Antibody variants against a ribonuclease R winged-helix domain-containing protein

The target, a ribonuclease R winged-helix domain-containing protein or one domain of it: MDNLISNQILELINSSDEPLETKEIEEKIKDKIKHETVTRTKIFYRLNNLRGEGLIKGKFIGSGKGVWVWWGSKLFDKEIKQ

The starting antibody Fv: VH: QVELVQSGAEVKKPGESLKISCKGSGYTFTSLPLGWVRQAPGKGLEWMGIIWPRRSNTRYSPSFQGQVTISADKSISTAYLQWSSLKASDTAMYYCATMGLDNPAYDYWGQGTLVTVSS VL: DIALTQPASVSGSPGQSITISCTGTSSFDISDNDVSWYQQHPGKAPKLMIYDTSSRPSGVSNRFSGSKSGNTASLTISGLQAEDEADYYCSSLDDTTASTVFGGGTKLTVL

Here is the predicted structure of the unmutated complex.
């Protein structure tokens, strides 16, 4: 399993006391992993797979042009407002 | 080698139900998400949705939400696409395909299942 | 509607190079998105030719190359051969809808 980026995302999200937007995650991961090309597609795809596997939660908030927010184990029992 | 084998062609009438299958082998079925793609006769590819088989989480294209059900039985490494009431406009080729771990590209495709719905 | 625009058809002669374009819309900009390309012969399942915008899967000829400039991705086929005659689809992940998007497809004819 070549999941250095996925492991970094999971650590970031699980250590956060707040839900994070995709762009926040992308920025922090790009800062941590400068030697690899990290695209928005790769960040979002990994987030979507982590959610699909049940390791994090994610929700699209807003109507029309909204944003995805993601959260980890610290926040699993909390209701995330729309 | 990864292989996806789909169930055989179907000829149905409007209003009938249908469940078609896609059996994966040559890889750990729960390790990769599996998508369904429709292609109407003479038309392009349309993404229908995806399933993560380990926990059966699904995601649908807005165009197909509520129109079909995607499911899986991981004990037999099989995914399903299901209609409760077929329409003539459901006539199409249906492909299953696996998406890779690190990129959103469909690496391996089933052979397709032709579904014909006519009165 | 189709969020990735491709020409309906392109043609070329054996030995030539051709390019198939794939352009996002104002509502679906692919500048920061990776693009994949699929080849489909009549009656066959699609085959992945390019992923991550420019990478080739094992077993795909180096005559196939991919690139992207701004909101337009390109598939270039060099040394065109009769077997390249097929339909070609670009694809990208829409990170707003969490949905895969396919372009409308391009029919390549080898004359």
């Amino acid at each position: 399993m070549d999941n250095l980026i996925s492991n970094q995302i999971l650590e970031l999200i699980n250590s956060s006391d707040e839900p994070l937007e995709t762009k926040e995650i992308e920025e922090k991961i790009k800062d941590k992993i400068k030697h690899e090309t990290v695209t928005r597609t790769k960040i979002f795809y990994r987030l979507n797979n982590l959610r699909g596997e049940g390791l994090i939660k994610g929700k699209f908030i807003g109507s029309g042009k909204g944003v995805w927010v993601w959260w980890g184990s610290k926040l699993f029992d909390k209701e995330i407002k729309q | 080698q990864v292989e996806l084998v789909q169930s055989g062609a179907e000829v149905k009438k409007p209003g009938e139900s249908l469940k078609i299958s896609c059996k994966g082998s040559g890889y750990t079925f729960t390790s990769l998400p599996l998508g369904w793609v429709r292609q109407a006769p003479g038309k392009g590819l349309e993404w229908m949705g995806i399933i993560w088989p380990r926990r059966s989480n699904t995601r649908y294209s807005p165009s197909f939400q509520g129109q079909v059900t995607i499911s899986a039985d991981k004990s037999i490494s099989t995914a399903y696409l299901q209609w409760s009431s077929l329409k003539a406009s459901d006539t199409a080729m249906y492909y299953c395909a696996t998406m890779g771990l690190d990129n959103p590209a469909y690496d391996y495709w089933g052979q397709g299942t032709l579904v014909t719905v006519s009165s | 509607d189709i969020a990735l625009t491709q020409p309906a058809s392109v043609s070329g002669s054996p030995g030539q190079s051709i390019t198939i374009s794939c352009t996002g819309t104002s509502s679906f900009d692919i500048s920061d998105n990776d693009v994949s390309w699929y080849q489909q012969h009549p009656g066959k399942a699609p085959k992945l030719m390019i992923y991550d915008t420019s990478s080739r899967p094992s077993g795909v000829s180096n005559r196939f190359s991919g690139s992207k400039s701004g909101n337009t991705a390109s598939l270039t086929i060099s040394g065109l051969q009769a077997e390249d005659e097929a339909d070609y689809y670009c694809s990208s992940l829409d990170d707003t809808t969490a949905s895969t998007v396919f372009g409308g497809g391009t029919k390549l004819t080898v004359l």

The site centers on a target helix running from R40 to E53, with target F60 and W68 on nearby strands. The light chain meets the beginning of this helix and the strands, heavy-chain CDR-H3 lies over target Y45, and CDR-H2 covers the far end. Residues are numbered sequentially along each chain, not by an antibody scheme.

All structures and outcomes here are a model's predictions, plausible but untested by experiment. Each variant is built on and compared with the reference, the best design so far, which at first is the starting Fv.

Variant 1. Q: Is heavy-chain N103G + light-chain D95S predicted to improve on the reference? A: No, it is roughly equal. In CDR-L3, serine gives up the salt bridge to target R40 but still touches target F44. The backbone hydrogen bonds, heavy-chain 103 to target Y45 and light-chain 95 to target W68, both survive, which may explain the tolerance.

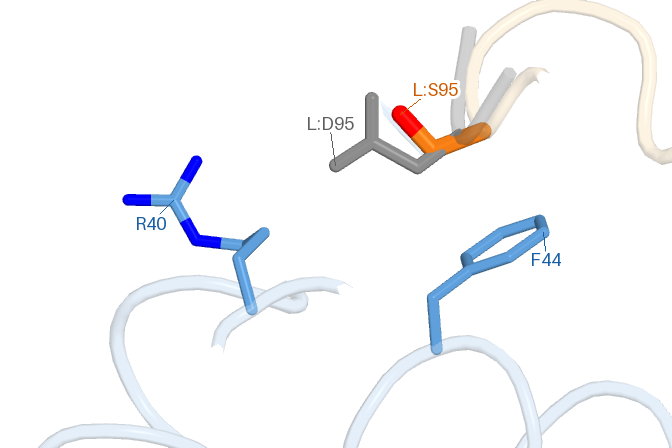
Light-chain D95S, with the old side chain in gray, the new one in orange, and target R40 and F44 in blue. The close-ups each come from a single predicted structure, whose polar contacts are dashed; the text follows the consensus of the predictions, so the two can differ.

Variant 2. Q: Gain, loss or no change in predicted binding from heavy-chain P104I? A: A large loss. This CDR-H3 proline rests against target T41 and Y45, and with isoleucine the model finds no reliable binding arrangement. Proline restricts the backbone, so it probably shapes the loop as well as fitting the helix.

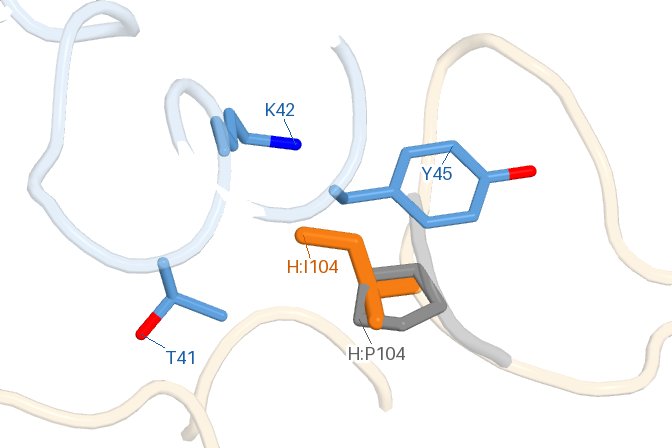
Heavy-chain P104I beside target T41, K42 and Y45.

Variant 3. Q: Is the target expected to be bound less tightly after heavy-chain R54Y + light-chain N33T? A: Yes, much less tightly. Heavy-chain R54 in CDR-H2 forms a salt bridge with target E53, whereas light-chain N33 in CDR-L1 only grazes target R40 and T41. The new contacts are uncertain. Losing the charge pair is a plausible cause, but neither change is tested alone.

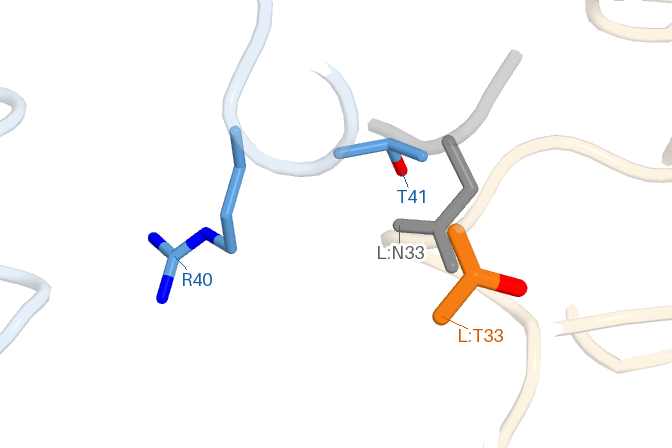
Light-chain N33T near target R40 and T41.

Variant 4. Q: Does light-chain N33S raise predicted binding? A: It doesn't; binding is about flat. Asparagine brushes target R40 and T41, and the smaller serine brushes only T41. So faint a contact apparently contributes little.

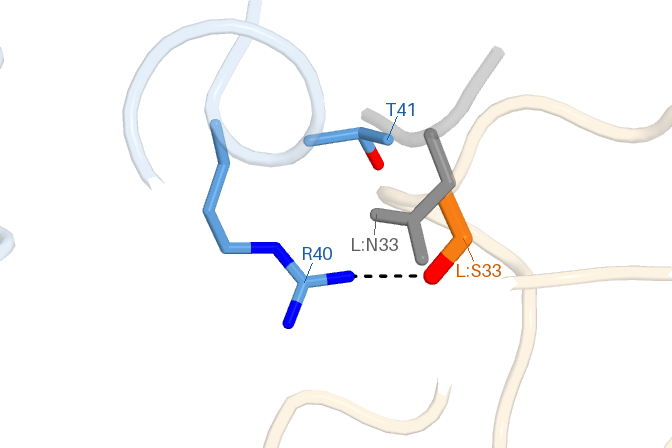
Light-chain N33S near target R40 and T41.

Variant 5. Q: Is modelled binding diminished with heavy-chain R55H + D102E? A: Yes, diminished. In the reference, R55 in CDR-H2 lies against target G54, and D102 in CDR-H3 pairs with target R46 while sitting near the like-charged target D2. Histidine is shorter than arginine and mostly neutral, and glutamate carries its charge farther out. Either could disturb the fit, but the variant cannot be placed with confidence.

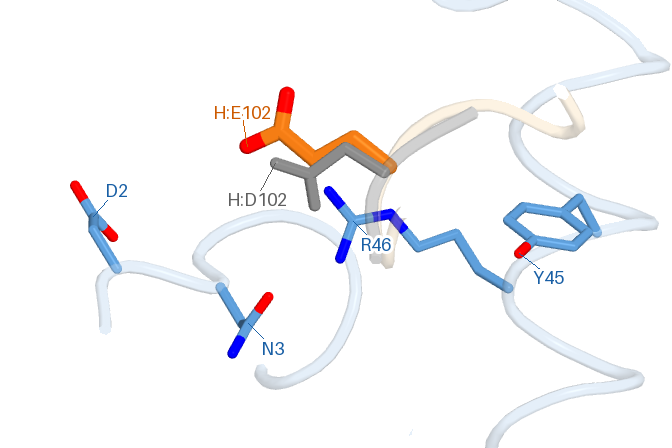
Heavy-chain D102E among target D2, N3, Y45 and R46.

Variant 6. Q: Is heavy-chain N103I + P104M a predicted improvement on the reference? A: No, a step backward. Both original residues engage target Y45, N103 through its backbone and P104 through its ring, which also meets target T41. No dependable complex emerges. The result fits a need for proline, although N103I may share responsibility.

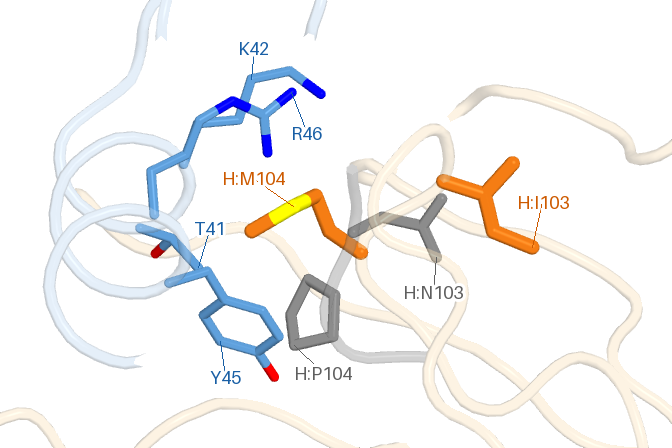
Heavy-chain N103I + P104M with target T41, K42, Y45 and R46.

Variant 7. Q: Gain, loss or no change in computed binding from heavy-chain W52N + P104N? A: A large loss. W52 in CDR-H2 spreads over target N48, N49 and G52 and hydrogen-bonds to N49. Asparagine can supply neither that broad surface nor the rigidity of P104, so both changes may hurt. The model leaves the new interface unresolved.

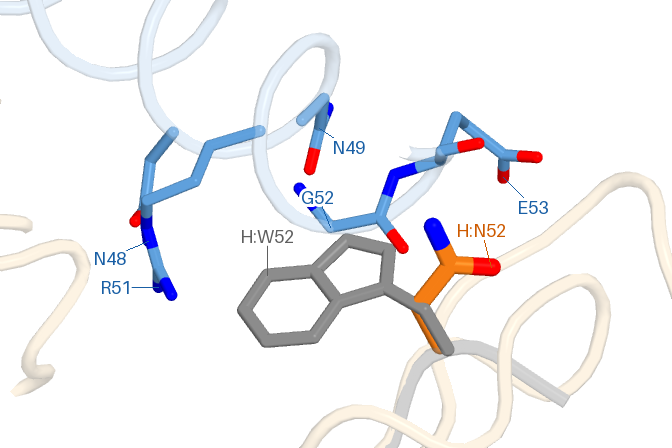
Heavy-chain W52N, laid onto the reference pose, with target N48, N49 and G52.

Variant 8. Q: Is the target predicted to be held less tightly after heavy-chain R54Y + N103D? A: Yes, far less tightly. Tyrosine cannot keep the salt bridge to target E53, and aspartate adds a charge where the backbone bonds to target Y45. There is no trustworthy pose to inspect. Both variants containing R54Y fare badly, which casts suspicion on that change without isolating it.

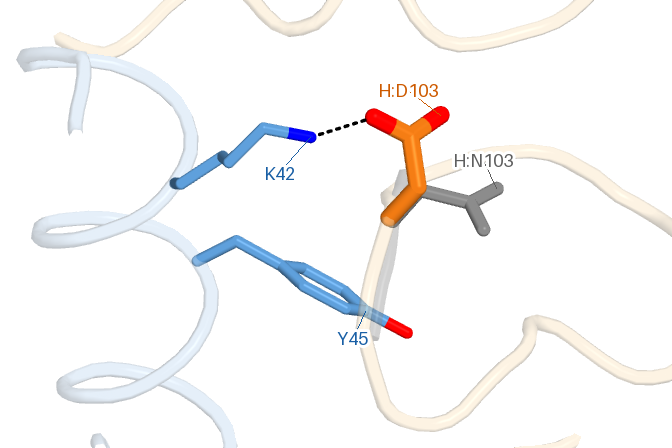
Heavy-chain N103D beside target K42 and Y45.

Variant 9. Q: Does heavy-chain D102L + light-chain T96I raise modelled binding? A: It doesn't; binding stays roughly level. Leucine lies against target D2 and R46, shedding both a repulsion and a salt bridge, effects that may cancel. In CDR-L3, isoleucine keeps threonine's contact with target F60 and its backbone hydrogen bond to target W68. Light-chain D34 also gains a salt bridge to target K42.

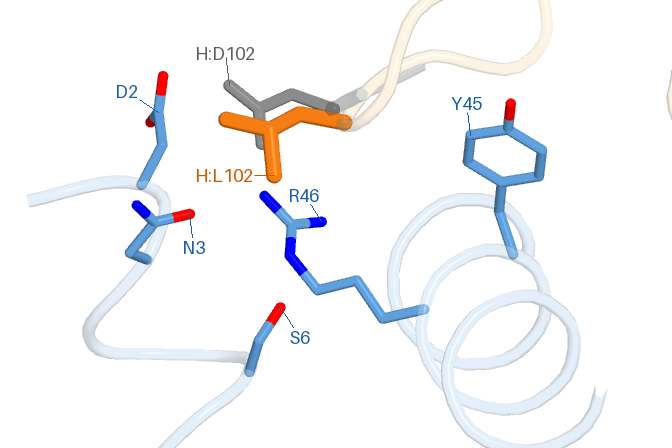
Heavy-chain D102L among target D2, N3, S6, Y45 and R46.

Variant 10. Q: Is predicted binding diminished with heavy-chain D102R + light-chain T96W? A: Yes, diminished. Arginine puts a positive charge where aspartate pairs with target R46, and tryptophan adds bulk where threonine meets target F60 and W68. Repulsion or crowding could be responsible, though the model gives no firm structure to settle it.

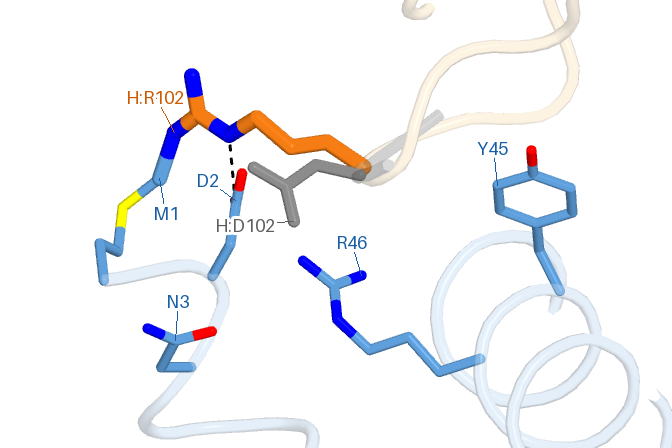
Heavy-chain D102R among target M1, D2, N3, Y45 and R46.

Variant 11. Q: Is heavy-chain N57D + light-chain A98I expected to improve on the reference? A: No, it is roughly equal. Position 57 in CDR-H2 trades its contact and hydrogen bond with the target G52 backbone for a salt bridge to target R51. In CDR-L3, alanine touches target F44, while isoleucine also reaches target N48 and W68. The added contacts bring no evident net benefit.

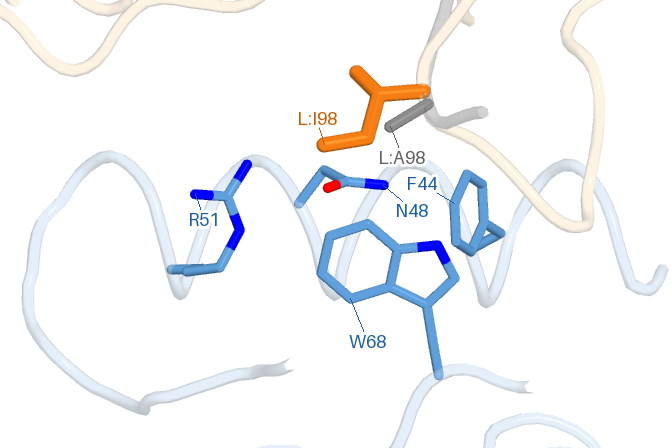
Light-chain A98I with target F44, N48, R51 and W68.

Variant 12. Q: Gain, loss or no change in predicted binding from heavy-chain G100N? A: A gain, and this variant becomes the reference. Glycine and asparagine make the same backbone hydrogen bond to target Y45, so the contacts do not explain it. Replacing a flexible glycine may help steady CDR-H3.

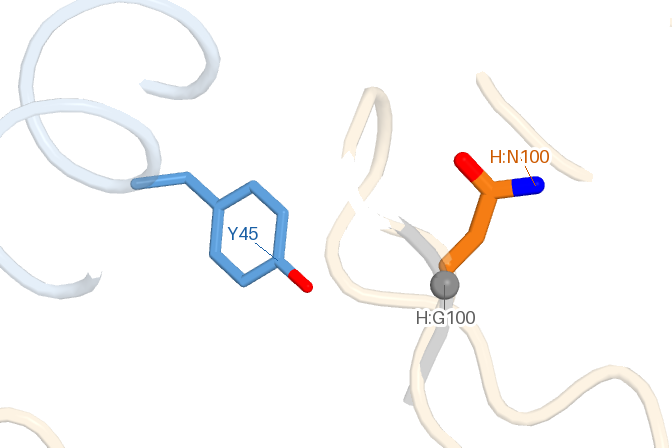
Heavy-chain G100N beside target Y45.

Variant 13. Q: Is the target expected to be bound less tightly after heavy-chain W52L + light-chain A98Y? A: Yes, much less tightly. Leucine lacks the ring system that covers target N48 and G52 and hydrogen-bonds to target N49. Tyrosine is far larger than the alanine, which in this reference nestles against target F44 and W68. How the variant would sit is unclear.

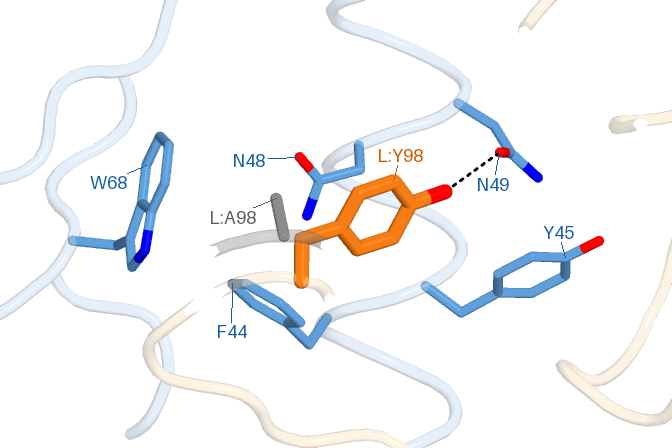
Light-chain A98Y with target F44, Y45, N48, N49 and W68.

Variant 14. Q: Does light-chain A98Y alone raise computed binding? A: It doesn't; it lowers it sharply, leaving no convincing pose. The space by target F44 and W68 accepts isoleucine in variant 11 but seems too tight for a long, rigid ring. Because this change suffices for a large loss, variant 13 says little about heavy-chain W52L.

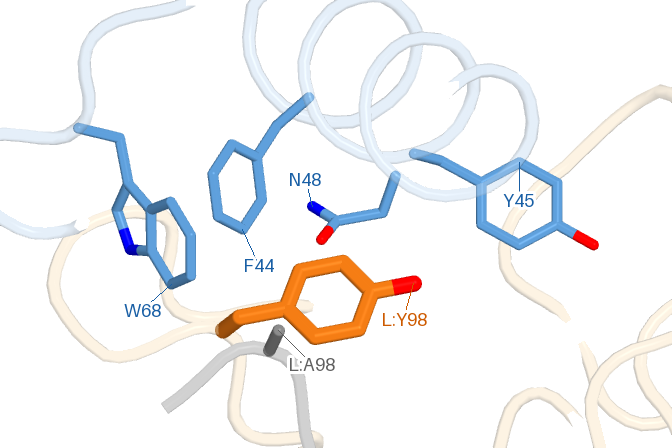
Light-chain A98Y with target F44, Y45, N48 and W68.

Variant 15. Q: Is predicted binding diminished with heavy-chain R55T + N100Y? A: No, it is greatly enhanced, and both changes pass into the reference. Arginine here hydrogen-bonds to the backbone of target E53; the shorter threonine bonds to that of target G52 and leans on E53, apparently suiting the helix end. Tyrosine loses the backbone bond to target Y45 and has no lasting target contact, so any benefit from it is probably indirect. Elsewhere, heavy-chain D102 gains a hydrogen bond to target Y45, and light-chain D32 bonds backbone to backbone with target R40 while nearing the like-charged target E26. The credit cannot be divided between the two changes.

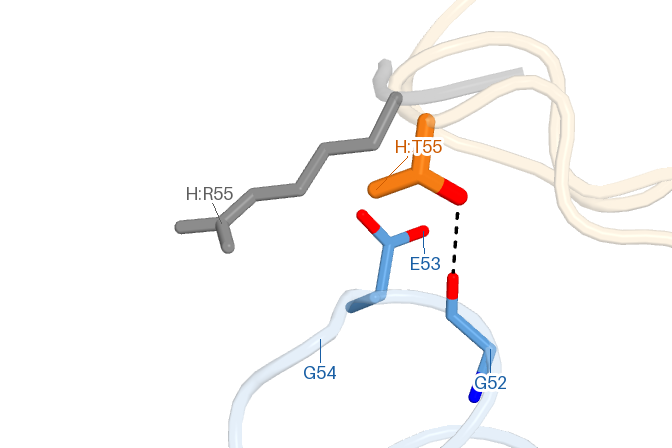
Heavy-chain R55T beside target G52, E53 and G54.

Variant 16. Q: Is heavy-chain M99Q + light-chain P57A predicted to improve on the reference? A: Yes, an improvement, and it becomes the new reference. In CDR-H3, methionine presses against target Y45, which glutamine only skims. Light-chain position 57 in CDR-L2 has no stable target contact before or after. Light-chain D32 gains another hydrogen bond to the target R40 backbone, but contacts at the changed positions do not account for the result.

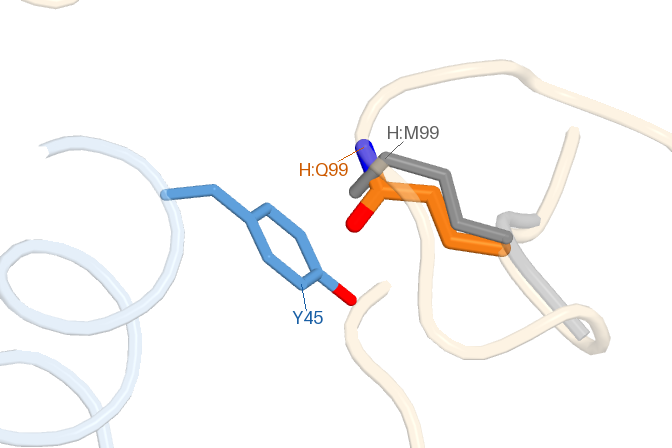
Heavy-chain M99Q beside target Y45.

Variant 17. Q: Gain, loss or no change in modelled binding from heavy-chain W52F + light-chain D34V? A: A large loss. Phenylalanine still touches target N49 and G52 but loses N48, E53 and the hydrogen bond to N49. In CDR-L1, valine still touches target T41 but forfeits the hydrogen bonds to target T39 and T41 and the salt bridge to target K42. Heavy-chain D102 also loses its hydrogen bonds to target Y45 and R46. New packing, of heavy-chain R59 against target N48 and heavy-chain Q99 against target Y45, apparently cannot replace these polar interactions.

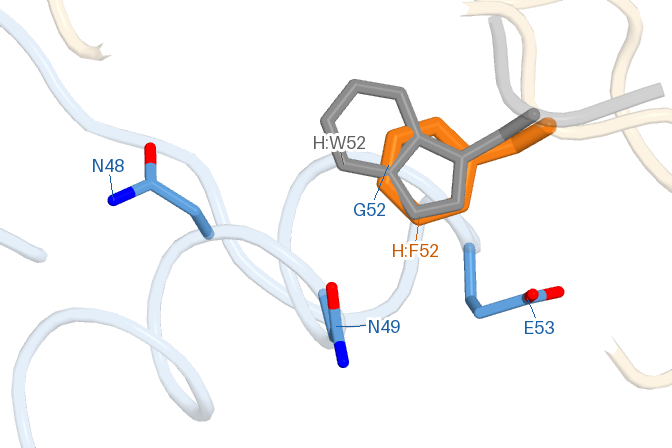
Heavy-chain W52F with target N48, N49, G52 and E53.

The best design overall is variant 16, predicted to bind far better than the start. It carries heavy-chain R55T + M99Q + G100Y and light-chain P57A.

Its sequence: VH: QVELVQSGAEVKKPGESLKISCKGSGYTFTSLPLGWVRQAPGKGLEWMGIIWPRTSNTRYSPSFQGQVTISADKSISTAYLQWSSLKASDTAMYYCATQYLDNPAYDYWGQGTLVTVSS VL: DIALTQPASVSGSPGQSITISCTGTSSFDISDNDVSWYQQHPGKAPKLMIYDTSSRASGVSNRFSGSKSGNTASLTISGLQAEDEADYYCSSLDDTTASTVFGGGTKLTVL

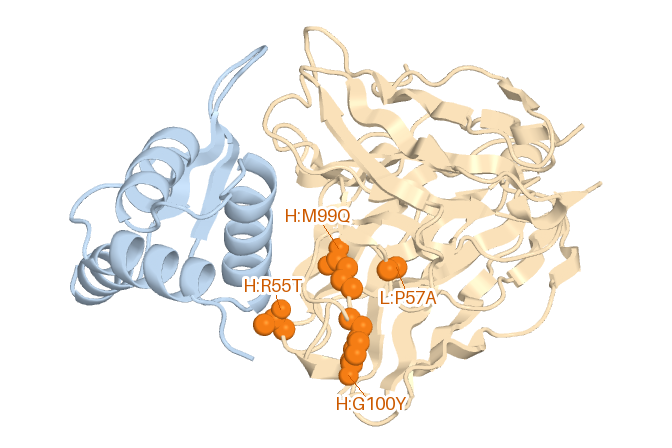
The whole final complex, with the target in pale blue, the binder in pale orange, and side chains that differ from the start as orange spheres.

The predictions favor a binder that follows the whole target helix. At its far end, they favor heavy-chain W52, broad and able to hydrogen-bond to target N49, and a positive heavy-chain R54 opposite target E53. Small polar residues at heavy-chain 55 and 57 meet the target backbone there. The evidence for all four comes from paired changes.

In the middle, the predictions favor a rigid heavy-chain P104 against target T41 and Y45, with the backbone of heavy-chain 103 bonding to Y45 and heavy-chain D102 facing target R46. The preferred loop also holds heavy-chain Q99 and Y100, though they make little direct contact. On the light chain, acidic D34 and D52 complement target K42, while L93, D95, T96 and a compact residue at 98 cover the target's aromatic patch of F44, F60 and W68.

The clearest changes to avoid are heavy-chain P104I and light-chain A98Y, each predicted to be very costly alone. With less certainty, the predictions also disfavor shrinking heavy-chain W52, removing the charge of heavy-chain R54 or light-chain D34, and placing a positive side chain opposite target R46.